Point mutations in a nanobody against a Mahella Smr/MutS family protein

The target is an Smr/MutS family protein from Mahella, and the sequence used may represent just one domain of it. The site comprises Arg52, Ala62 and Gly63 in helices, Tyr65, His66 and Tyr67 in a strand, and Phe42, Ser61, Trp69 and Trp72 in loops.

Target sequence: MPEIDLHPEFVDFEDAEYELRDFIRRCRNQRNVKKVRIIHGFGNGSMERLVRQVIEEEGYSAGDYHYDWDNWGATILHL

The binder is a 125-residue nanobody (VHH), numbered sequentially rather than by an antibody scheme.

Starting sequence: QVQLQESGGGLVQAGGSLRLSCAASGHTFSILRMGWFRQAPGKEREFVGAIDWSDGSTSYADSVKDRFTISRDNAKNTVYLEMNNLKPEDTAVYYCAAIVLELLDDGRLLEEKYWGQGTQVTVSS

The predicted pose of the binder on its target:
Amino acid sequence: MPEIDLHPEFVDFEDAEYELRDFIRRCRNQRNVKKVRIIHGFGNGSMERLVRQVIEEEGYSAGDYHYDWDNWGATILHL
Amino acid sequence: QVQLQESGGGLVQAGGSLRLSCAASGHTFSILRMGWFRQAPGKEREFVGAIDWSDGSTSYADSVKDRFTISRDNAKNTVYLEMNNLKPEDTAVYYCAAIVLELLDDGRLLEEKYWGQGTQVTVSS
């Protein structure tokens, strides 16, 4: 399962948004990739909200994603 | 919306015990999981442990395994954290969290996460 870690890597939400969009689009185009893990951390919730916003802008709906049961600072997106 | 209210925090000697409670209230479709997190000064919030609401199974961070116990009362929508053999390193604000399944205004079901305001636990050496 491909994974992106947005939690410690970005100073700027615009950079995180760009990297996440690119990641989702690249993985969606790979036939064998069915789901991805997006690490956003806890913080004040801003990165988590950004992640959910980008997922929905890329065409996914509420049934397509859920929290990682073992890490509540991560979201699983089903492509 | 769901509101989470923690209680039971305070000052305790090293080696002592505390029991935290967290009650969920509001308009909830169903609770999926409840858990405890903590944040020490100058550190990131870290996972302590959680309980699955469907079958009561628990998961714990390695640093608290065998010292902390999570339990629940389904009828009261309440999760508990029993902390034993407390160490100064356990000093933190403890947050309750819940993952719930909520019905949106448009009829969709969505997983949402809620946080309590936190309760301070201070372990003196």

All structures here are computed, so every effect on binding is a prediction rather than a measurement. The starting nanobody engages the target mainly through CDR3, with further contacts from Arg33 in CDR1, Ala50 in CDR2, and Phe37 and Trp115 in the framework. Each trial mutates the nanobody and is compared with the template, meaning the best design up to that point.

Trial 1. Arg108Glu changes a CDR3 residue that has no persistent contact with the target. The variant scores above the starting design and becomes the template. Glu108 forms hydrogen bonds to target Ser61 and to the backbone of Ala62 and Gly63. A shorter side chain without a positive charge may settle against this patch more readily than arginine, so the gain need not come from the hydrogen bonds themselves.

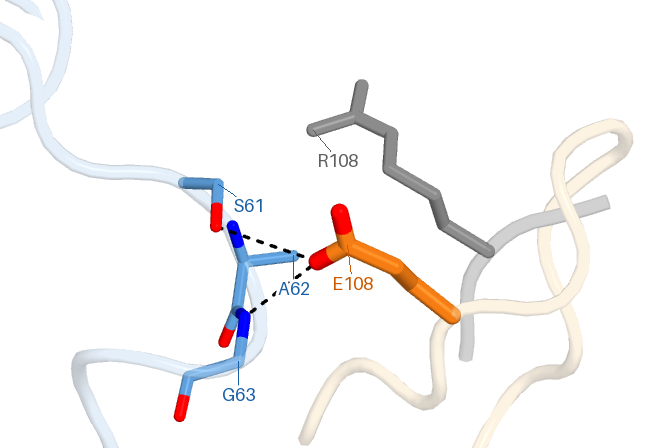
Arg108Glu beside target Ser61, Ala62 and Gly63, with the old side chain in gray, the new one in orange and target residues in blue. In every panel, a dashed line is a polar contact in that particular model; only those that persist from model to model count as bonds in the text.

Trial 2. Arg33Gly removes a CDR1 side chain that lies against target Trp69 and Trp72 and hydrogen-bonds to the Trp69 backbone. Predicted affinity is lower, and the template stands. Gly33 only grazes the two tryptophans. In this template, nothing appears to make up for the lost packing and hydrogen bond.

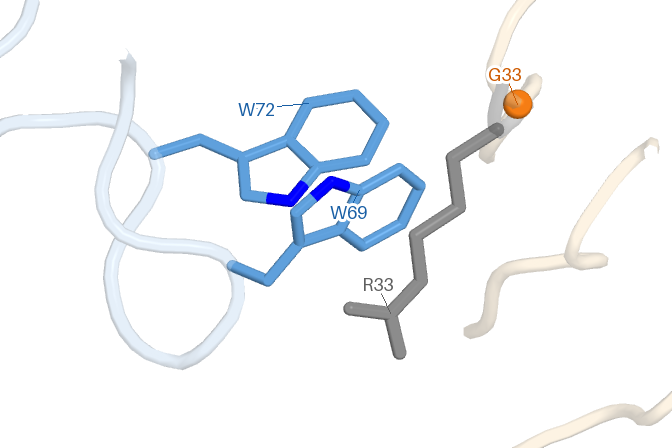
Arg33Gly with target Trp69 and Trp72.

Trial 3. Glu111Tyr alters a CDR3 residue that rests against target His66 and Tyr67, hydrogen-bonds to the Tyr67 backbone, and bonds to Arg52 through its own backbone. The result is a large predicted loss, and the mutation is dropped. The variant cannot be placed reliably on the target. A bulky aromatic ring probably cannot reproduce the fit and hydrogen bonding of glutamate along the strand.

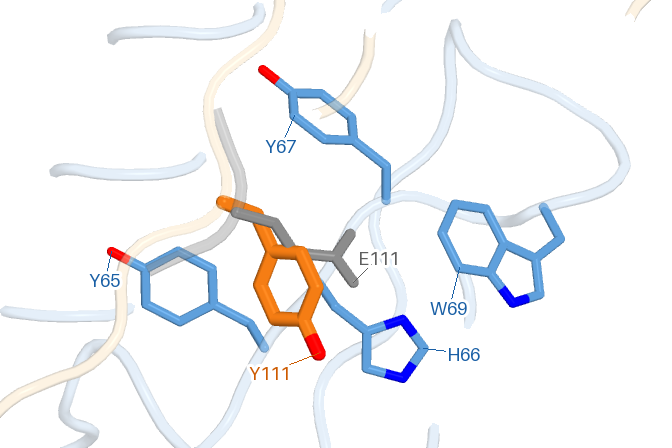
Glu111Tyr with target Tyr65, His66, Tyr67 and Trp69.

Trial 4. Glu111Ile puts a branched aliphatic side chain in place of the same glutamate, next to target His66 and Tyr67. This variant ranks far worse than the template, so Glu111 stays. Again the binding mode is uncertain. Isoleucine is much smaller than tyrosine, which suggests that bulk is not the whole problem and that the position needs the carboxylate or the slender, flexible shape of glutamate.

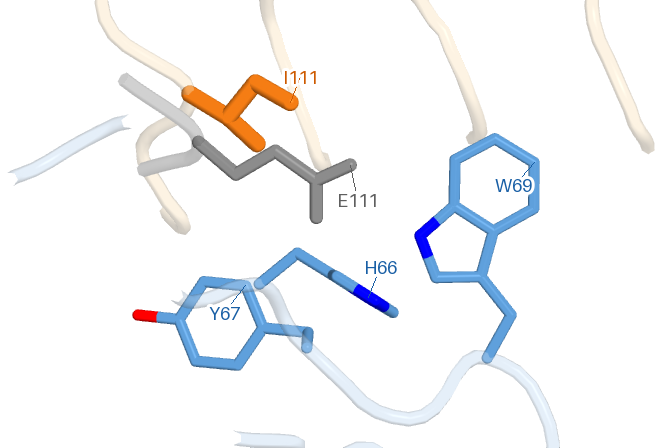
Ile111 from Glu111Ile overlaid on the template's pose, with target His66, Tyr67 and Trp69.

Trial 5. Asp52Thr changes a CDR2 residue in marginal contact with target Trp69. Predicted affinity is about the same, and the template is kept. Thr52 does lie against Trp69, as its methyl group would allow, but the added contact seems too minor to matter.

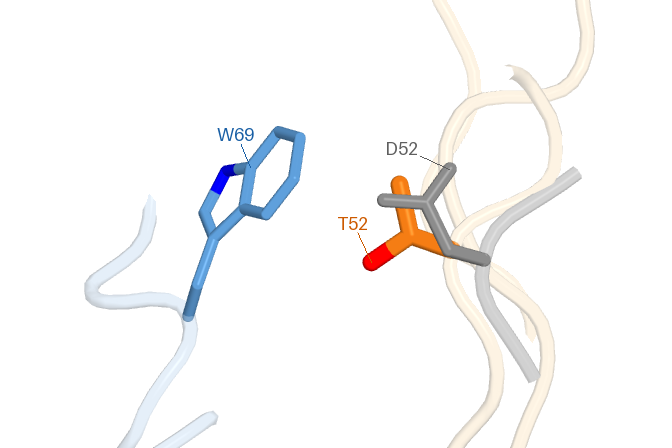
Asp52Thr with target Trp69.

Trial 6. Leu109Asp introduces a charge at a CDR3 position that only brushes target Ala62 and Gly63. Predicted affinity decreases sharply, and Leu109 is retained. No dependable bound structure emerges, and the leucine's slight target contacts do not explain the loss. It may instead support the shape of CDR3, or another acid may be unfavorable in a stretch that already holds Glu108, Glu111 and Glu112.

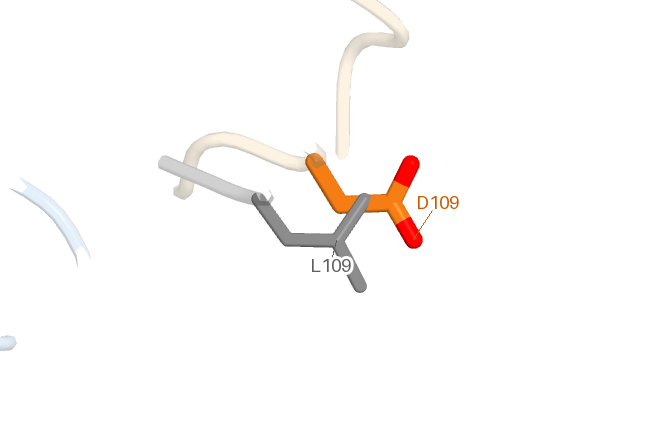
Leu109Asp overlaid on the template's pose, with no target residue near enough to be drawn.

Trial 7. Gly35Pro replaces a CDR1 glycine that makes only faint contact with target Trp72. The variant scores far below the template and is discarded. Its position on the target is poorly defined. Any side chain here may take up room needed for Trp72, and proline could also distort the nanobody's backbone.

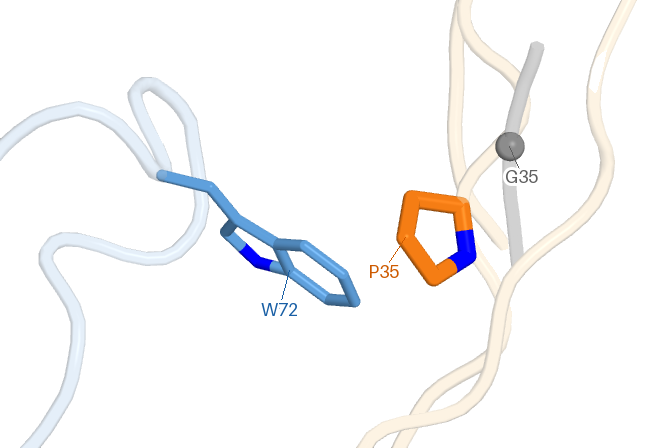
Gly35Pro with target Trp72.

Trial 8. Lys113Leu exchanges a CDR3 lysine that forms a salt bridge with target Glu48, lies along Tyr67 and Trp72, and hydrogen-bonds to the Trp72 backbone. The mutation gives a predicted gain and joins Arg108Glu in the template. Leu113 gives up both polar interactions, keeps the contacts with Tyr67 and Trp72, and adds one with Phe42, while its backbone hydrogen-bonds to Tyr67. These three aromatic residues likely suit a nonpolar side chain better than a charged one, which is costly to strip of water.

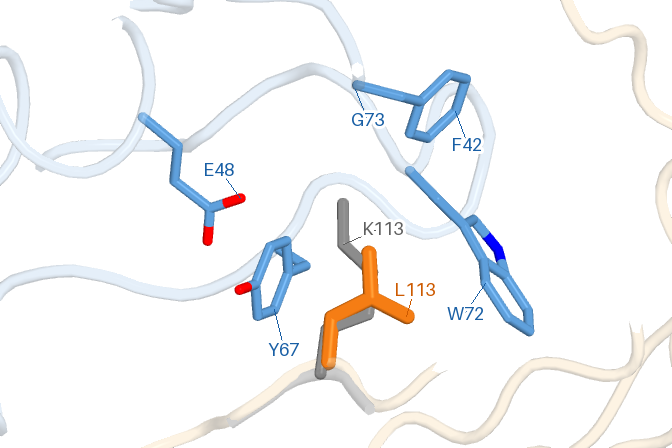
Lys113Leu with target Phe42, Glu48, Tyr67, Trp72 and Gly73.

Trial 9. Leu113Met varies the side chain now seated among target Phe42, Tyr67 and Trp72. The two designs rank about equally, so leucine remains. Met113 preserves all three contacts and the backbone hydrogen bond to Tyr67, although nanobody Glu108 loses a contact it has with target Ala62 in the template. The aromatic cluster appears to accept either hydrophobic side chain of this size.

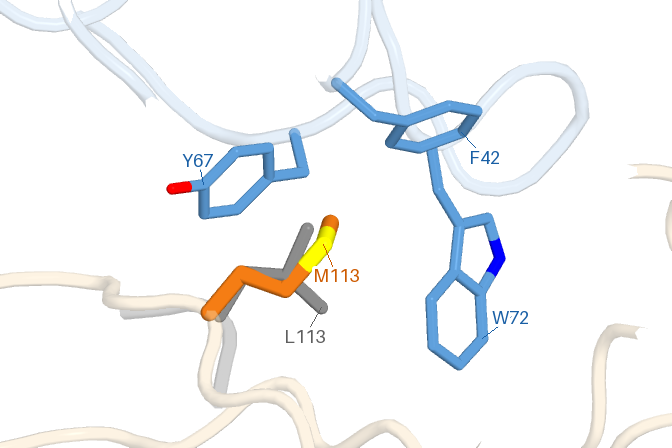
Leu113Met with target Phe42, Tyr67 and Trp72.

Trial 10. Glu108Leu replaces the CDR3 glutamate that, in the current template, touches target Ala62 and hydrogen-bonds to Ser61 and the Gly63 backbone. Predicted affinity is essentially unchanged, and Glu108 is kept. Leu108 retains only the Ala62 contact. The hydrogen bonds therefore look dispensable, and the gain in trial 1 may owe more to removing arginine or reaching Ala62 than to adding a negative charge.

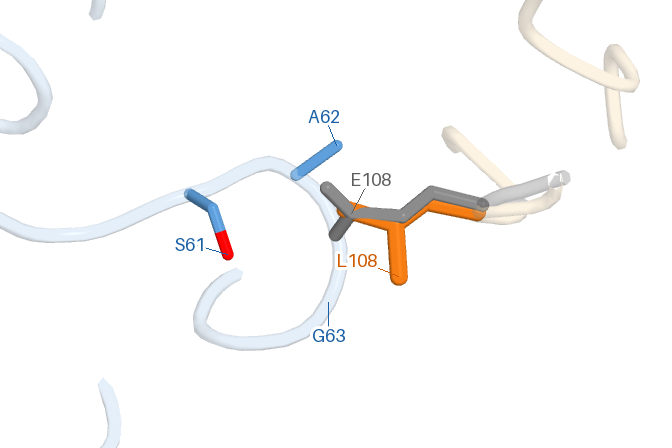
Glu108Leu with target Ser61, Ala62 and Gly63.

Trial 11. Arg33Gly is applied to the template carrying Leu113, in which Arg33 still contacts target Trp69 and Trp72 and bonds to the Trp69 backbone. Predicted affinity increases, and the mutation is carried forward. As in trial 2, Gly33 hardly reaches either tryptophan, but this time Ile99 of CDR3 gains a contact with Trp69. The two templates differ only by Lys113Leu, so the reversal points to coupling between the positions. Leu113 may seat the target in a way that lets Trp69 meet Ile99 once the arginine is gone.

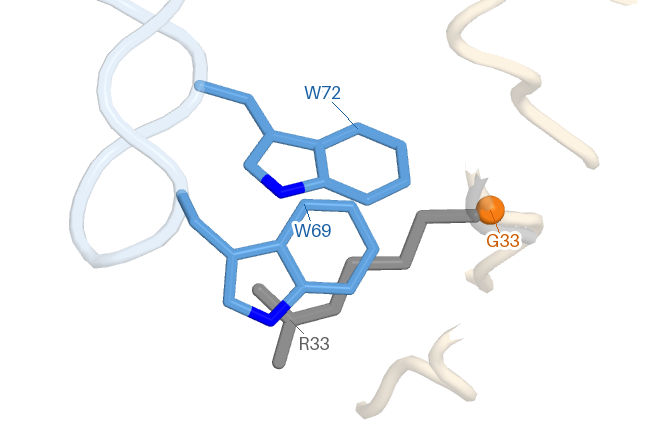
Arg33Gly in the Leu113 template, with target Trp69 and Trp72.

Trial 12. Glu102Leu changes a CDR3 residue with no lasting target contact. The variant scores level with the template and is not adopted. Leu102 also stays clear of the target, which probably explains why exchanging a charge for a hydrophobic group has so little effect.

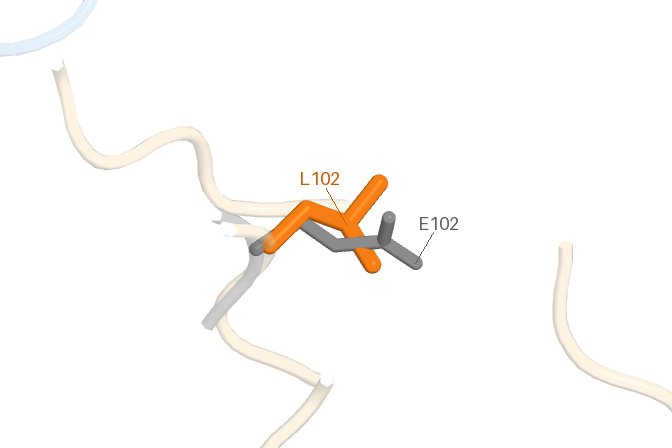
Glu102Leu, with no target residue close enough to be shown.

Trial 13. Leu32Phe enlarges a CDR1 side chain that just reaches target Trp69. The variant ranks worse, and Leu32 stays. Phe32 makes fuller contact with Trp69, so the contacts alone do not account for the decline. The larger ring may strain CDR1 or hold the tryptophan in a less favorable position.

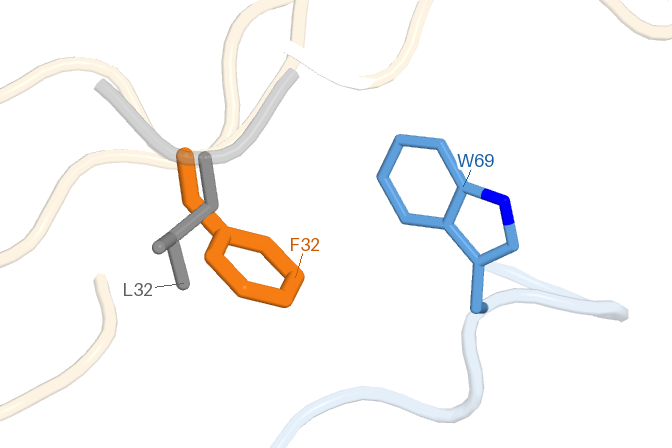
Leu32Phe with target Trp69.

Trial 14. Leu103Pro constrains the CDR3 backbone at a residue that makes no consistent contact with the target. There is no appreciable predicted gain or loss, and the template is unchanged. Pro103 likewise stays off the target, while nanobody Glu108 loses its contact with target Ala62. This part of the loop apparently tolerates a more rigid backbone.

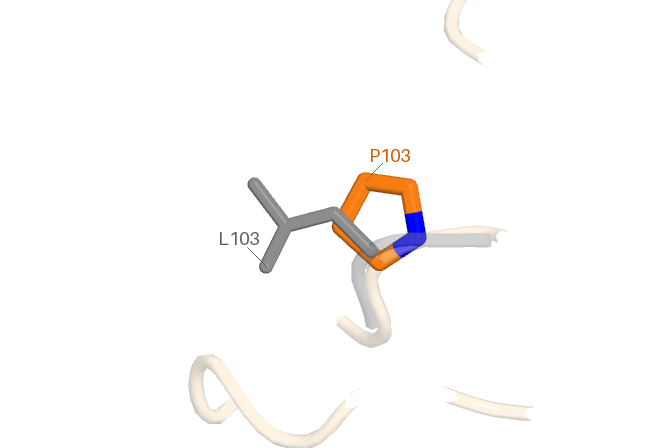
Leu103Pro, with no target residue within drawing range.

Trial 15. Leu113Pro substitutes the CDR3 leucine that contacts target Phe42, Tyr67 and Trp72 and bonds to Tyr67 through its backbone. Predicted affinity is far lower, and leucine is retained. The complex has no reliably predicted arrangement. Proline lacks an amide hydrogen and restricts the chain, so it may break the backbone hydrogen bond, and its short ring is unlikely to fill the aromatic cluster as leucine and methionine do.

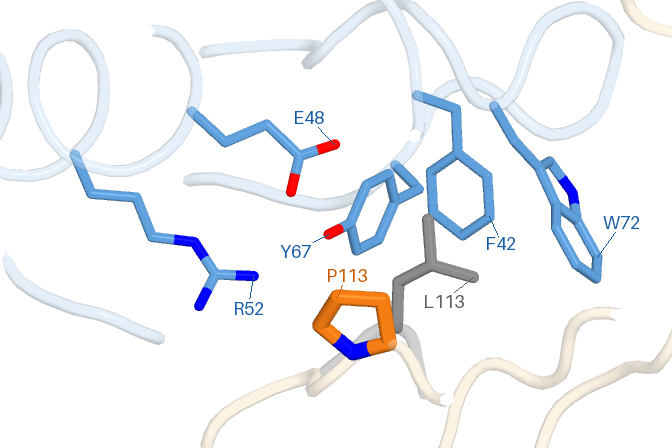
Leu113Pro with target Phe42, Glu48, Arg52, Tyr67 and Trp72.

Trial 16. Gly33Asp adds an acidic side chain to CDR1 where the glycine scarcely meets target Trp69 and Trp72. A large predicted loss follows, so Gly33 remains. Asp33 contacts both tryptophans and nanobody Ala50 now reaches Trp69, but the contact between Ile99 and Trp69 disappears. The likely cost is a carboxylate pressed against aromatic rings, displacing a better hydrophobic contact.

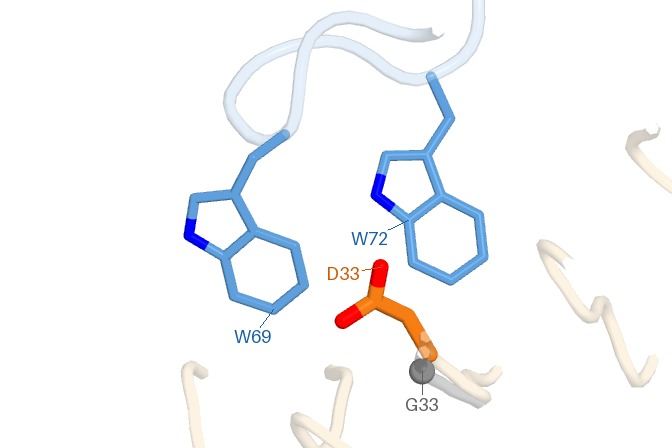
Gly33Asp with target Trp69 and Trp72.

Trial 17. Gly35Val places a small branched side chain at the CDR1 glycine that lightly touches target Trp72. The variant scores well below the template, a large drop, and is set aside. As with proline, no trustworthy binding mode is found. Valine lacks proline's backbone restriction, so the shared cause is probably crowding of the space that receives Trp72.

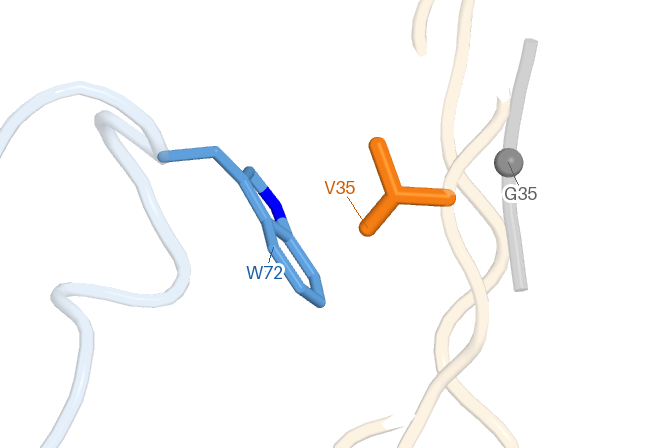
Gly35Val with target Trp72.

The best design overall is the template from trial 11, Arg33Gly + Arg108Glu + Lys113Leu. It ranks far better than the starting nanobody, and its interface is predicted with confidence.

Final sequence: QVQLQESGGGLVQAGGSLRLSCAASGHTFSILGMGWFRQAPGKEREFVGAIDWSDGSTSYADSVKDRFTISRDNAKNTVYLEMNNLKPEDTAVYYCAAIVLELLDDGELLEELYWGQGTQVTVSS

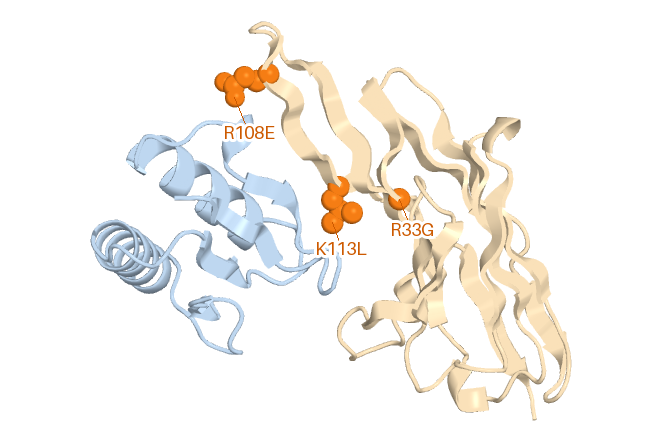
The final complex, with the target in pale blue, the nanobody in pale orange and the side chains that differ from the start as orange spheres.

Against this target, the predictions favor a hydrophobic surface fitted around its aromatic residues. Nanobody Phe37, Ala50, Ala97, Ile99 and Leu113 surround target Trp72, while Phe37, Leu113 and Trp115 cover Phe42, and Ile99 also reaches Tyr67 and Trp69. Of these positions only 113 is varied, and it does best with a medium-sized hydrophobic residue such as leucine or methionine, even at the cost of a salt bridge. Glycine is preferred at 35, and also at 33 once Leu113 is present.

Along the target's strand and helices, the predictions favor keeping nanobody Glu111 against His66 and Tyr67 and retaining Leu109. Glu112 forms a salt bridge with target Arg52, and Leu110 covers Ala62 and Tyr65, though neither is tested. Position 108 accepts glutamate or leucine in preference to arginine, and the substitutions tried at 52, 102 and 103 make little difference.

The changes to avoid, according to the predictions, are tyrosine or isoleucine at 111, proline at 113, proline or valine at 35, aspartate at 33 or 109, and phenylalanine at 32. More contact with target Trp69 is not in itself a benefit, and leaving that residue room to meet nanobody Ile99 appears to serve better.